Q: What is the target, and what is set against it?

A: The target is a transcriptional regulator of the LuxR family from Bacillota, and the sequence here may be only one domain of it. Proteins of this family typically bind DNA through a helix-turn-helix domain. The binder is an antibody Fv, a heavy-chain variable domain paired with a light-chain one, and residues are numbered sequentially along each chain.

Target sequence: MSVFRGIEVLRELVKGDDKKKITQKLFISERTLYNHLASIYDKLGVSNAIGAYNKAMDFGYIDPVM

Starting antibody sequence: VH: QVQLQESGPGLVKPSETLSLTCTVSGGSVSDDDYNWGWIRQPPGKGLEWIGSIIDPDNIKYNPSLKSRVTISVDTSKNQFSLKMNSMTAADTAVYYCARGETIIIDLLTGPIDVYFDYWGQGTLVTVSS VL: QSALTQPPSVSGAPGQRVAISCTGSSANIGAGYAVHWYQQLPRTAPKLLIYGNSDRPSGVPDRFSGSQSGTSASLVITGLQPEDEADYFCQSYDISLSAWVFGTGTKVTVL

Predicted complex (target, then binder):
Amino acid sequence: MSVFRGIEVLRELVKGDDKKKITQKLFISERTLYNHLASIYDKLGVSNAIGAYNKAMDFGYIDPVM
Amino acid sequence: QVQLQESGPGLVKPSETLSLTCTVSGGSVSDDDYNWGWIRQPPGKGLEWIGSIIDPDNIKYNPSLKSRVTISVDTSKNQFSLKMNSMTAADTAVYYCARGETIIIDLLTGPIDVYFDYWGQGTLVTVSS
Amino acid sequence: QSALTQPPSVSGAPGQRVAISCTGSSANIGAGYAVHWYQQLPRTAPKLLIYGNSDRPSGVPDRFSGSQSGTSASLVITGLQPEDEADYFCQSYDISLSAWVFGTGTKVTVL
Repeated sequence: MSVFRGIEVLRELVKGDDKKKITQKLFISERTLYNHLASIYDKLGVSNAIGAYNKAMDFGYIDPVM
Repeated sequence: QVQLQESGPGLVKPSETLSLTCTVSGGSVSDDDYNWGWIRQPPGKGLEWIGSIIDPDNIKYNPSLKSRVTISVDTSKNQFSLKMNSMTAADTAVYYCARGETIIIDLLTGPIDVYFDYWGQGTLVTVSS
Repeated sequence: QSALTQPPSVSGAPGQRVAISCTGSSANIGAGYAVHWYQQLPRTAPKLLIYGNSDRPSGVPDRFSGSQSGTSASLVITGLQPEDEADYFCQSYDISLSAWVFGTGTKVTVL
């Protein structure tokens, strides 16, 4: 799974979308969504979506959304 | 129905490298919905997680073993493998491969957990001089 | 010591209730990581019994139930049957060890 796909998942989570909306928008299953998140969290050394998003911004993978 | 089968030598000499392979049938080792792990059980019970392929680009290892363990995948054979260097008597155990499923109880704030829903039958590896 | 501690053994007569504790810490169960349970019959591989604290996979009877509170979890077997004689292991993630960890194991004996 690419870094860009993982970042896309993070953006949707922080917007407040629920898992059904995210899976429909990204055309993936819940299992695939959870494995994408597990991979992201492991690579960033974090345990949840808020931590992952903040770490991704700190590393420059994500610009703050205005 | 997914089935996993371990294969490899049952006897390894001290200081040598263990090499095990898990053959997956009834499913695909490249399925993004699952992860694939190695777990061992030394004599006297107790299970120890060795490492898992979360996805083809992310392999997570138990830090206590990471310096001498390599896990890899061969999608053309539908297999994943374990290599463990510098074997000692303390590494004598039954080695299992297993399929893992990821869950999240709270999508935004909750941590990620993994459980292992299908296991191979296990293979005993004895380290003896 | 072990990150998840279980009693070494419990026993009960057929039809009785037994409970198996899994005692963790703030680094695992207390940090919000779920508890999963495995049954290991003699000379066989572990089999998933409970996941996500309390969910049963298809084919696992409802006399097996799991719960979690604070830093500990419990597996309860009601209507104990002879085929329930096995070893039982809990599992969670430990953030301080950066590893999925298994409990010390509990042997259930059916009298």

Q: Where does the starting antibody sit?

A: Mostly on helical surface, with the heavy chain making the contacts. CDR-H1 and CDR-H2 cover a polar stretch of the target: R31, T32 and N35, then S39, D42 and K43. Heavy-chain D33 hydrogen-bonds to target S29 and T32, and heavy-chain K60 forms a salt bridge with target D42. CDR-H3 supplies E101, which pairs with target R31, and a greasy group, I104, L107, L108 and I112, which lies against target L13, Y34, L37, A38, Y41 and I50.

Q: How far can the outcomes be trusted?

A: The structures and the effects on binding alike are computed, plausible estimates from a prediction model rather than anything measured at the bench.

Q: Start with CDR-H3. What does heavy-chain T109→Y do?

A: It is predicted to leave binding about the same, so the parent sequence stays as it is. In the parent, T109 reaches target N48 through its backbone, not its side chain. Y109 keeps that hydrogen bond and adds contact with target I50. The extra contact brings no expected gain, perhaps because the interaction that matters here belongs to the backbone and is indifferent to the side chain.

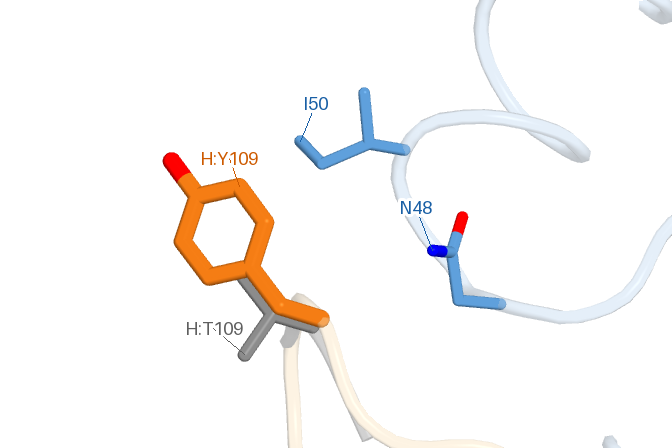
Close-up of heavy-chain T109→Y beside target N48 and I50, with the old side chain in gray, the new one in orange and the target's residues in blue. Each close-up shows one of several predicted models, with close polar atoms joined by dashes; the text goes by what most predictions agree on, which may be fewer bonds.

Q: The next candidate carries heavy-chain L107→P, also in CDR-H3.

A: This one is predicted to weaken binding, and the parent sequence is kept. L107 sits against target L13, K19 and Y34, a largely nonpolar patch that suits a leucine. With proline there, the model no longer places the residue with confidence, so its new contacts cannot be described. A likely reason is that proline is smaller and more rigid, and fills the patch less well.

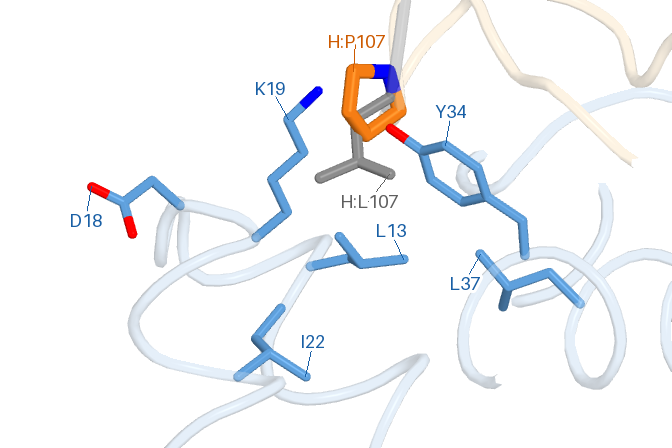
Close-up of heavy-chain L107→P, with target L13, D18, K19, I22, Y34 and L37 drawn.

Q: Now two substitutions together: heavy-chain D32→T in CDR-H1 and heavy-chain I104→P in CDR-H3.

A: Together they are expected to help, and the pair becomes the new parent sequence. D32 touches target N35 only through its backbone. T32 keeps that bond and adds contacts with target T32, including a side-chain hydrogen bond. At the other site, I104 lies against target Y34 and L37, while P104 keeps only Y34. Elsewhere, heavy-chain D57 gains a backbone hydrogen bond to target K43, and T109 loses its bond to N48. One reading is that a small hydroxyl side chain suits the polar surface around target T32 better than a charged one. Since the two changes arrive together, neither can be given the credit.

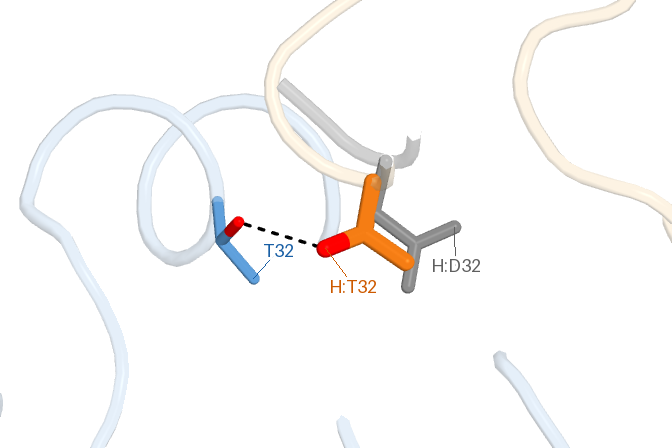
Close-up of heavy-chain D32→T beside target T32.

Q: On that new parent, what about heavy-chain T102→W, again in CDR-H3?

A: Binding is predicted to weaken sharply, so the substitution is dropped. T102 rests against target Y34 and N35 and hydrogen-bonds to N35. The model gives W102 no reliable position. Tryptophan is far bulkier than threonine, and the likeliest explanation is that this spot has little room for it.

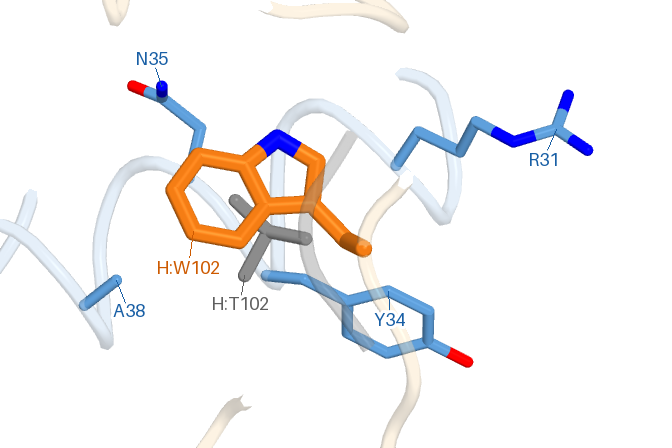
Close-up of heavy-chain T102→W, with target R31, Y34, N35 and A38 drawn.

Q: Turn to the light chain. What does W100→F in CDR-L3 do?

A: Hardly anything: predicted binding is about the same, and the parent sequence does not change. Neither W100 nor F100 makes a steady contact with the target. The one recorded difference is on the other chain, where heavy-chain L107 loses its contact with target K19. Swapping one aromatic residue for another at a place that does not touch the target would be expected to matter little.

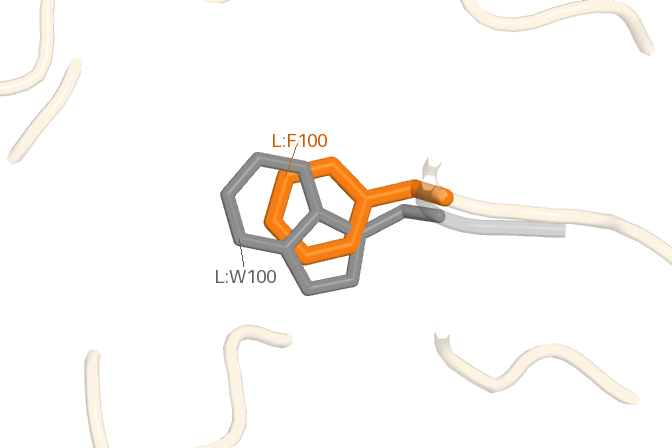
Close-up of light-chain W100→F, where no target residue is near enough to be drawn.

Q: Next is heavy-chain K60→S, in CDR-H2.

A: It is predicted to impair binding, and K60 stays. The lysine lies along target D42 and forms a salt bridge with it, positive charge against negative. S60 still hydrogen-bonds to D42 but carries no charge. New hydrogen bonds appear elsewhere, from heavy-chain D55 to the backbone of target M1 and from the backbone of heavy-chain T109 to N48, yet they do not make up the predicted loss. The missing charge pair is the probable cause.

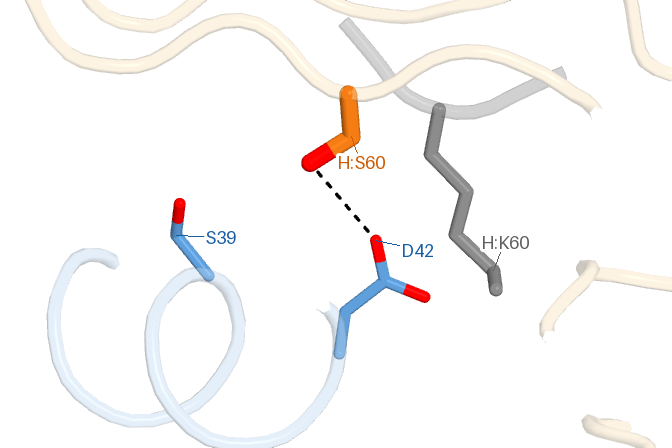
Close-up of heavy-chain K60→S beside target S39 and D42.

Q: And heavy-chain P104→W, at a position already changed once?

A: Predicted binding falls steeply, so P104 remains. The contacts alone would suggest otherwise. P104 touches only target Y34, whereas W104 lies against L13, Y34, L37 and Y41. Heavy-chain L108 also gains contacts with target L13 and I50, and T109 regains its backbone bond to N48, while L107 loses Y34. Perhaps the large ring claims space that its neighbor L107 was using, but the contact list does not settle it. What it does show is that more contacts need not mean stronger predicted binding.

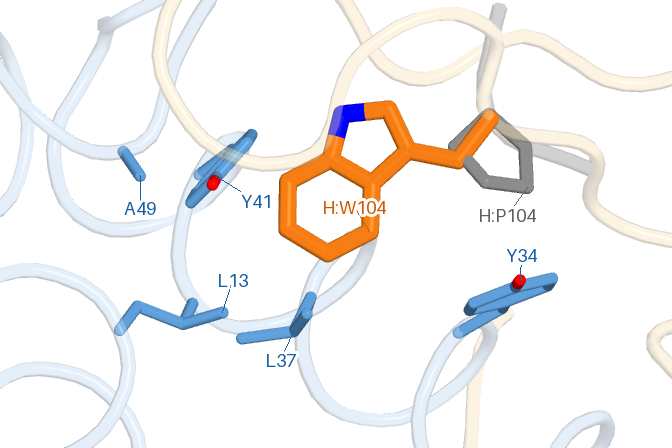
Close-up of heavy-chain P104→W, with target L13, Y34, L37, Y41 and A49 drawn.

Q: The following candidate has two CDR-H3 substitutions, heavy-chain T102→W and heavy-chain L107→M.

A: It is expected to hurt badly, and neither change is kept. This time W102 does get a position, against target Y34, N35 and A38, but without threonine's hydrogen bond to N35. M107 loses all steady contact with the target, where L107 had touched L13, K19 and Y34. Backbone hydrogen bonds from heavy-chain T32 and Y34 vanish too, although L108 and T109 pick up some contacts. T102→W alone is already predicted to be very damaging, so it may account for much of the drop; what L107→M adds cannot be separated out.

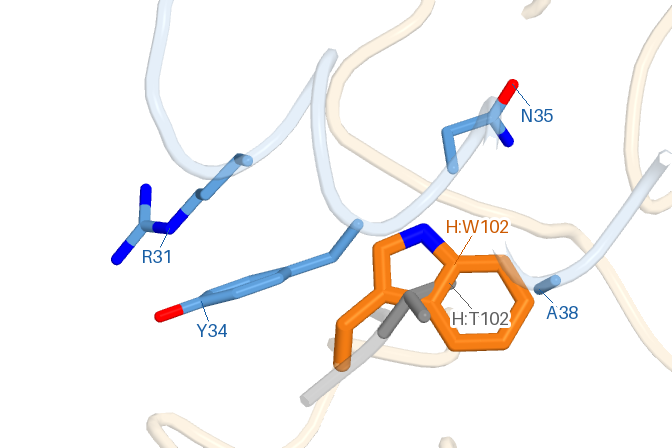
Close-up of heavy-chain T102→W from the paired candidate, with target R31, Y34, N35 and A38 drawn.

Q: Another pair: heavy-chain Y34→N in CDR-H1 and heavy-chain P111→R in CDR-H3.

A: The prediction is a severe loss of binding, and the parent sequence is retained. Y34 of the heavy chain lies against target R31 and hydrogen-bonds to N35 through its backbone. P111 has only a marginal contact with target S47. Neither replacement is placed with confidence. Asparagine lacks the broad aromatic face that tyrosine offers an arginine, which may explain part of the loss, but the arginine at 111 could contribute as well.

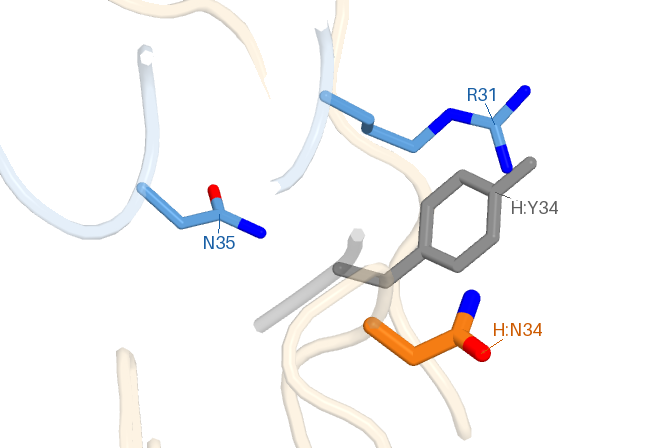
Close-up of heavy-chain Y34→N beside target R31 and N35.

Q: What if two acids become amides, heavy-chain D33→N in CDR-H1 and heavy-chain D57→N in CDR-H2?

A: Together they are predicted to weaken binding, so both aspartates stay. N33 keeps every listed contact of D33: the hydrogen bonds to target S29 and T32 and the contact with R31. N57 retains its backbone bond to target K43 but loses the side-chain hydrogen bond to the backbone of M1. Both changes also remove a negative charge close to a basic target residue, R31 or K43, which could cost some attraction. The pair does not reveal which position matters more.

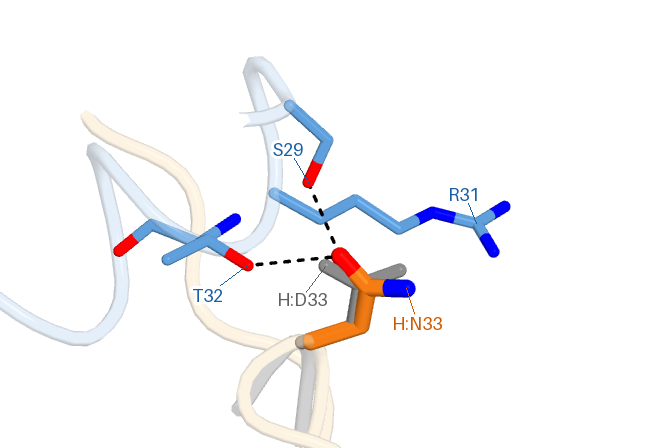
Close-up of heavy-chain D33→N, with target S29, R31 and T32 drawn.

Q: Heavy-chain D55→S, also in CDR-H2?

A: This substitution is predicted to impair binding and is not carried forward. D55 hydrogen-bonds to target S2 and S39 and sits against S2. S55 has only a slight contact with S39. Heavy-chain D57 gains a salt bridge with target K43 in exchange for its backbone bond there, without rescuing the prediction. Serine's shorter side chain probably falls short of partners that aspartate can reach.

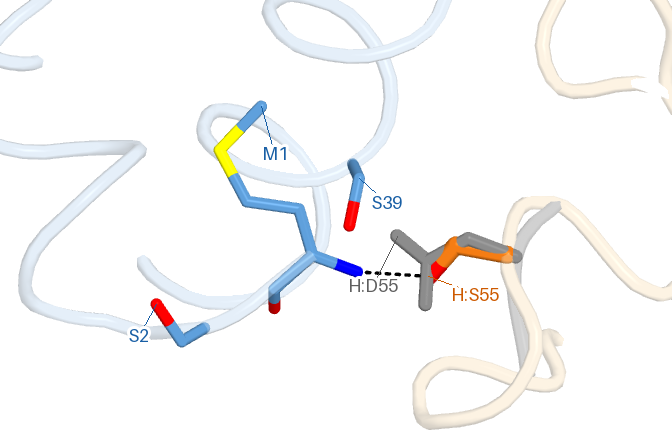
Close-up of heavy-chain D55→S, with target M1, S2 and S39 drawn.

Q: Then heavy-chain D57→S with heavy-chain K60→H, both in CDR-H2.

A: The pair is predicted to weaken binding greatly, and the parent sequence holds. D57 bonds to the backbone of target M1 and, through its own backbone, to K43; K60 holds its salt bridge with D42. The model settles on no dependable position for S57 or H60. Histidine is a less dependable positive charge than lysine, so a weaker pairing with D42 is a reasonable suspicion, but the share of each substitution is unknown.

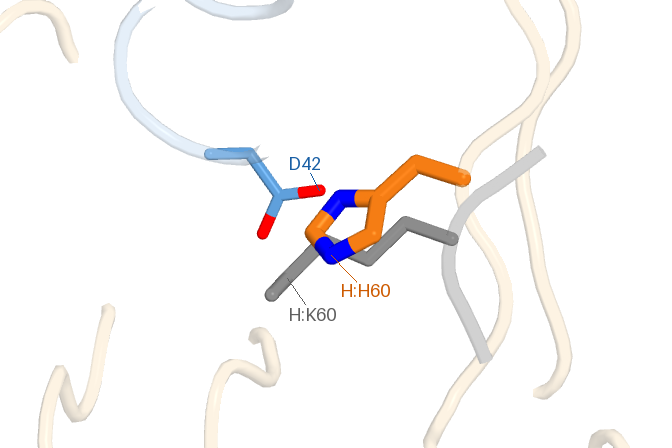
Close-up of heavy-chain K60→H beside target D42.

Q: Back to position 102, this time with heavy-chain T102→A.

A: Here the substitution is predicted to strengthen binding, and A102 joins T32 and P104 in the new parent sequence. T102 touches target Y34 and N35 and hydrogen-bonds to N35; A102 keeps only the contact with Y34. Other contacts disappear as well: the backbone bond from heavy-chain T32 to N35, I54 against A38, and L107 against K19. The contact list therefore does not explain the gain. It may be that a very small, nonpolar side chain simply fits better beside Y34, which would agree with the poor predictions for tryptophan.

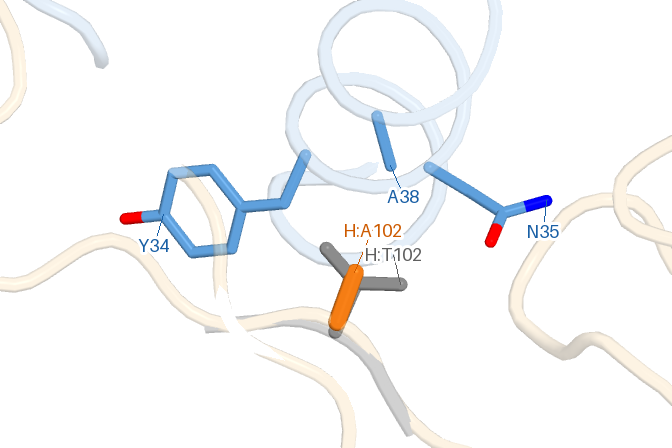
Close-up of heavy-chain T102→A, with target Y34, N35 and A38 drawn.

Q: On this newer parent, what happens with heavy-chain L107→I?

A: Binding is predicted to weaken, and L107 stays. I107 keeps the contacts with target L13 and Y34 and even adds L37, while T109 regains its backbone bond to N48. Against that, heavy-chain D57 loses its backbone bond to K43. Isoleucine is as greasy as leucine but branches differently, so shape rather than polarity is the likelier issue, though the contacts do not prove it.

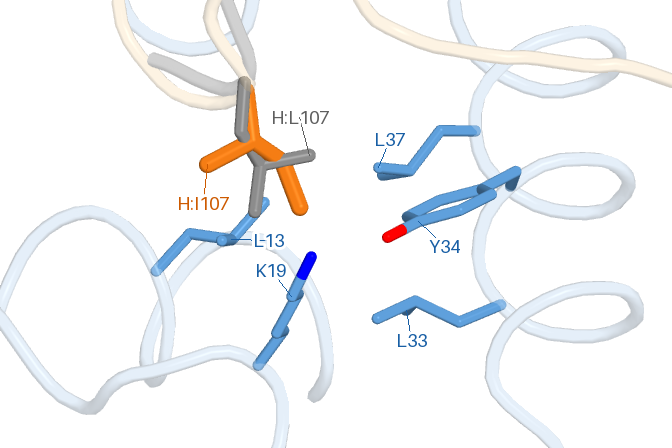
Close-up of heavy-chain L107→I, with target L13, K19, L33, Y34 and L37 drawn.

Q: And the CDR-H3 pair heavy-chain P104→N with heavy-chain I112→P?

A: It is expected to hurt binding a great deal, and the parent sequence is unchanged. N104 still touches target Y34, as P104 does. I112 lies against target L37, A38 and Y41, and P112 loses L37. D57 again gives up its backbone bond to K43, while L107 and T109 gain contacts with K19 and N48. The loss of greasy surface at 112 is one plausible cause, as is a polar side chain at 104; the two cannot be told apart.

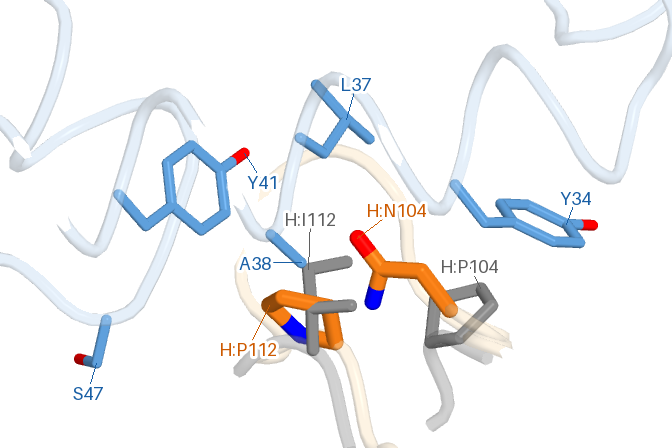
Close-up of heavy-chain P104→N and I112→P, with target Y34, L37, A38, Y41 and S47 drawn.

Q: Which sequence comes out on top?

A: The parent sequence carrying heavy-chain D32→T, I104→P and T102→A. It is predicted to bind far more strongly than the starting antibody, with moderate confidence in its modelled interface.

Best sequence: VH: QVQLQESGPGLVKPSETLSLTCTVSGGSVSDTDYNWGWIRQPPGKGLEWIGSIIDPDNIKYNPSLKSRVTISVDTSKNQFSLKMNSMTAADTAVYYCARGEAIPIDLLTGPIDVYFDYWGQGTLVTVSS VL: QSALTQPPSVSGAPGQRVAISCTGSSANIGAGYAVHWYQQLPRTAPKLLIYGNSDRPSGVPDRFSGSQSGTSASLVITGLQPEDEADYFCQSYDISLSAWVFGTGTKVTVL

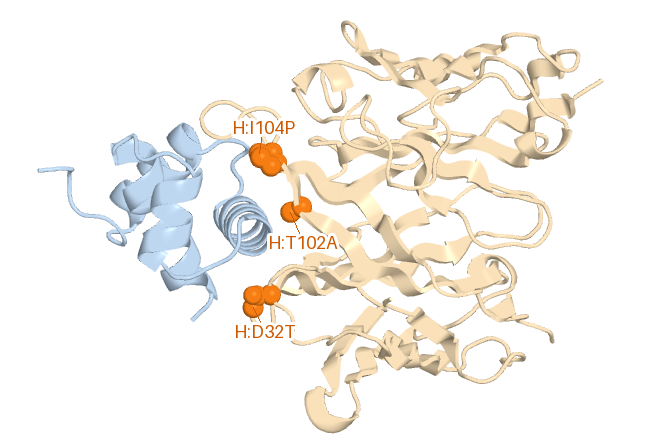
The whole final complex, with the target in pale blue, the binder in pale orange and the side chains that differ from the start shown as orange spheres.

Q: So what does this target want from a binder?

A: The predictions favor a heavy chain that matches charge at the edges and shape in the middle. Around target R31 and K43, acids look useful: D33 and D57 are best left alone, though they are tested only in combinations, and E101, never varied, pairs with R31. Near target D42, a lysine at 60 is favored; serine is predicted to be worse, and histidine fares badly in a pair. D55 is preferred over serine for reaching S2 and S39.

In the middle, position 107 wants leucine against L13 and Y34, since proline and isoleucine are each predicted to weaken binding, and methionine does poorly alongside another change. Position 102 wants something small: alanine beats threonine, and tryptophan looks very harmful. Proline at 104 arrives in a favorable pair, and tryptophan there is best avoided. I112 and heavy-chain Y34 also look worth keeping, with the caution that their replacements are tried only in pairs. Heavy-chain 109 and light-chain 100 appear tolerant of the one swap tried at each. Above all, avoid forcing bulk into CDR-H3 just to gather contacts, because the predictions do not reward contact for its own sake.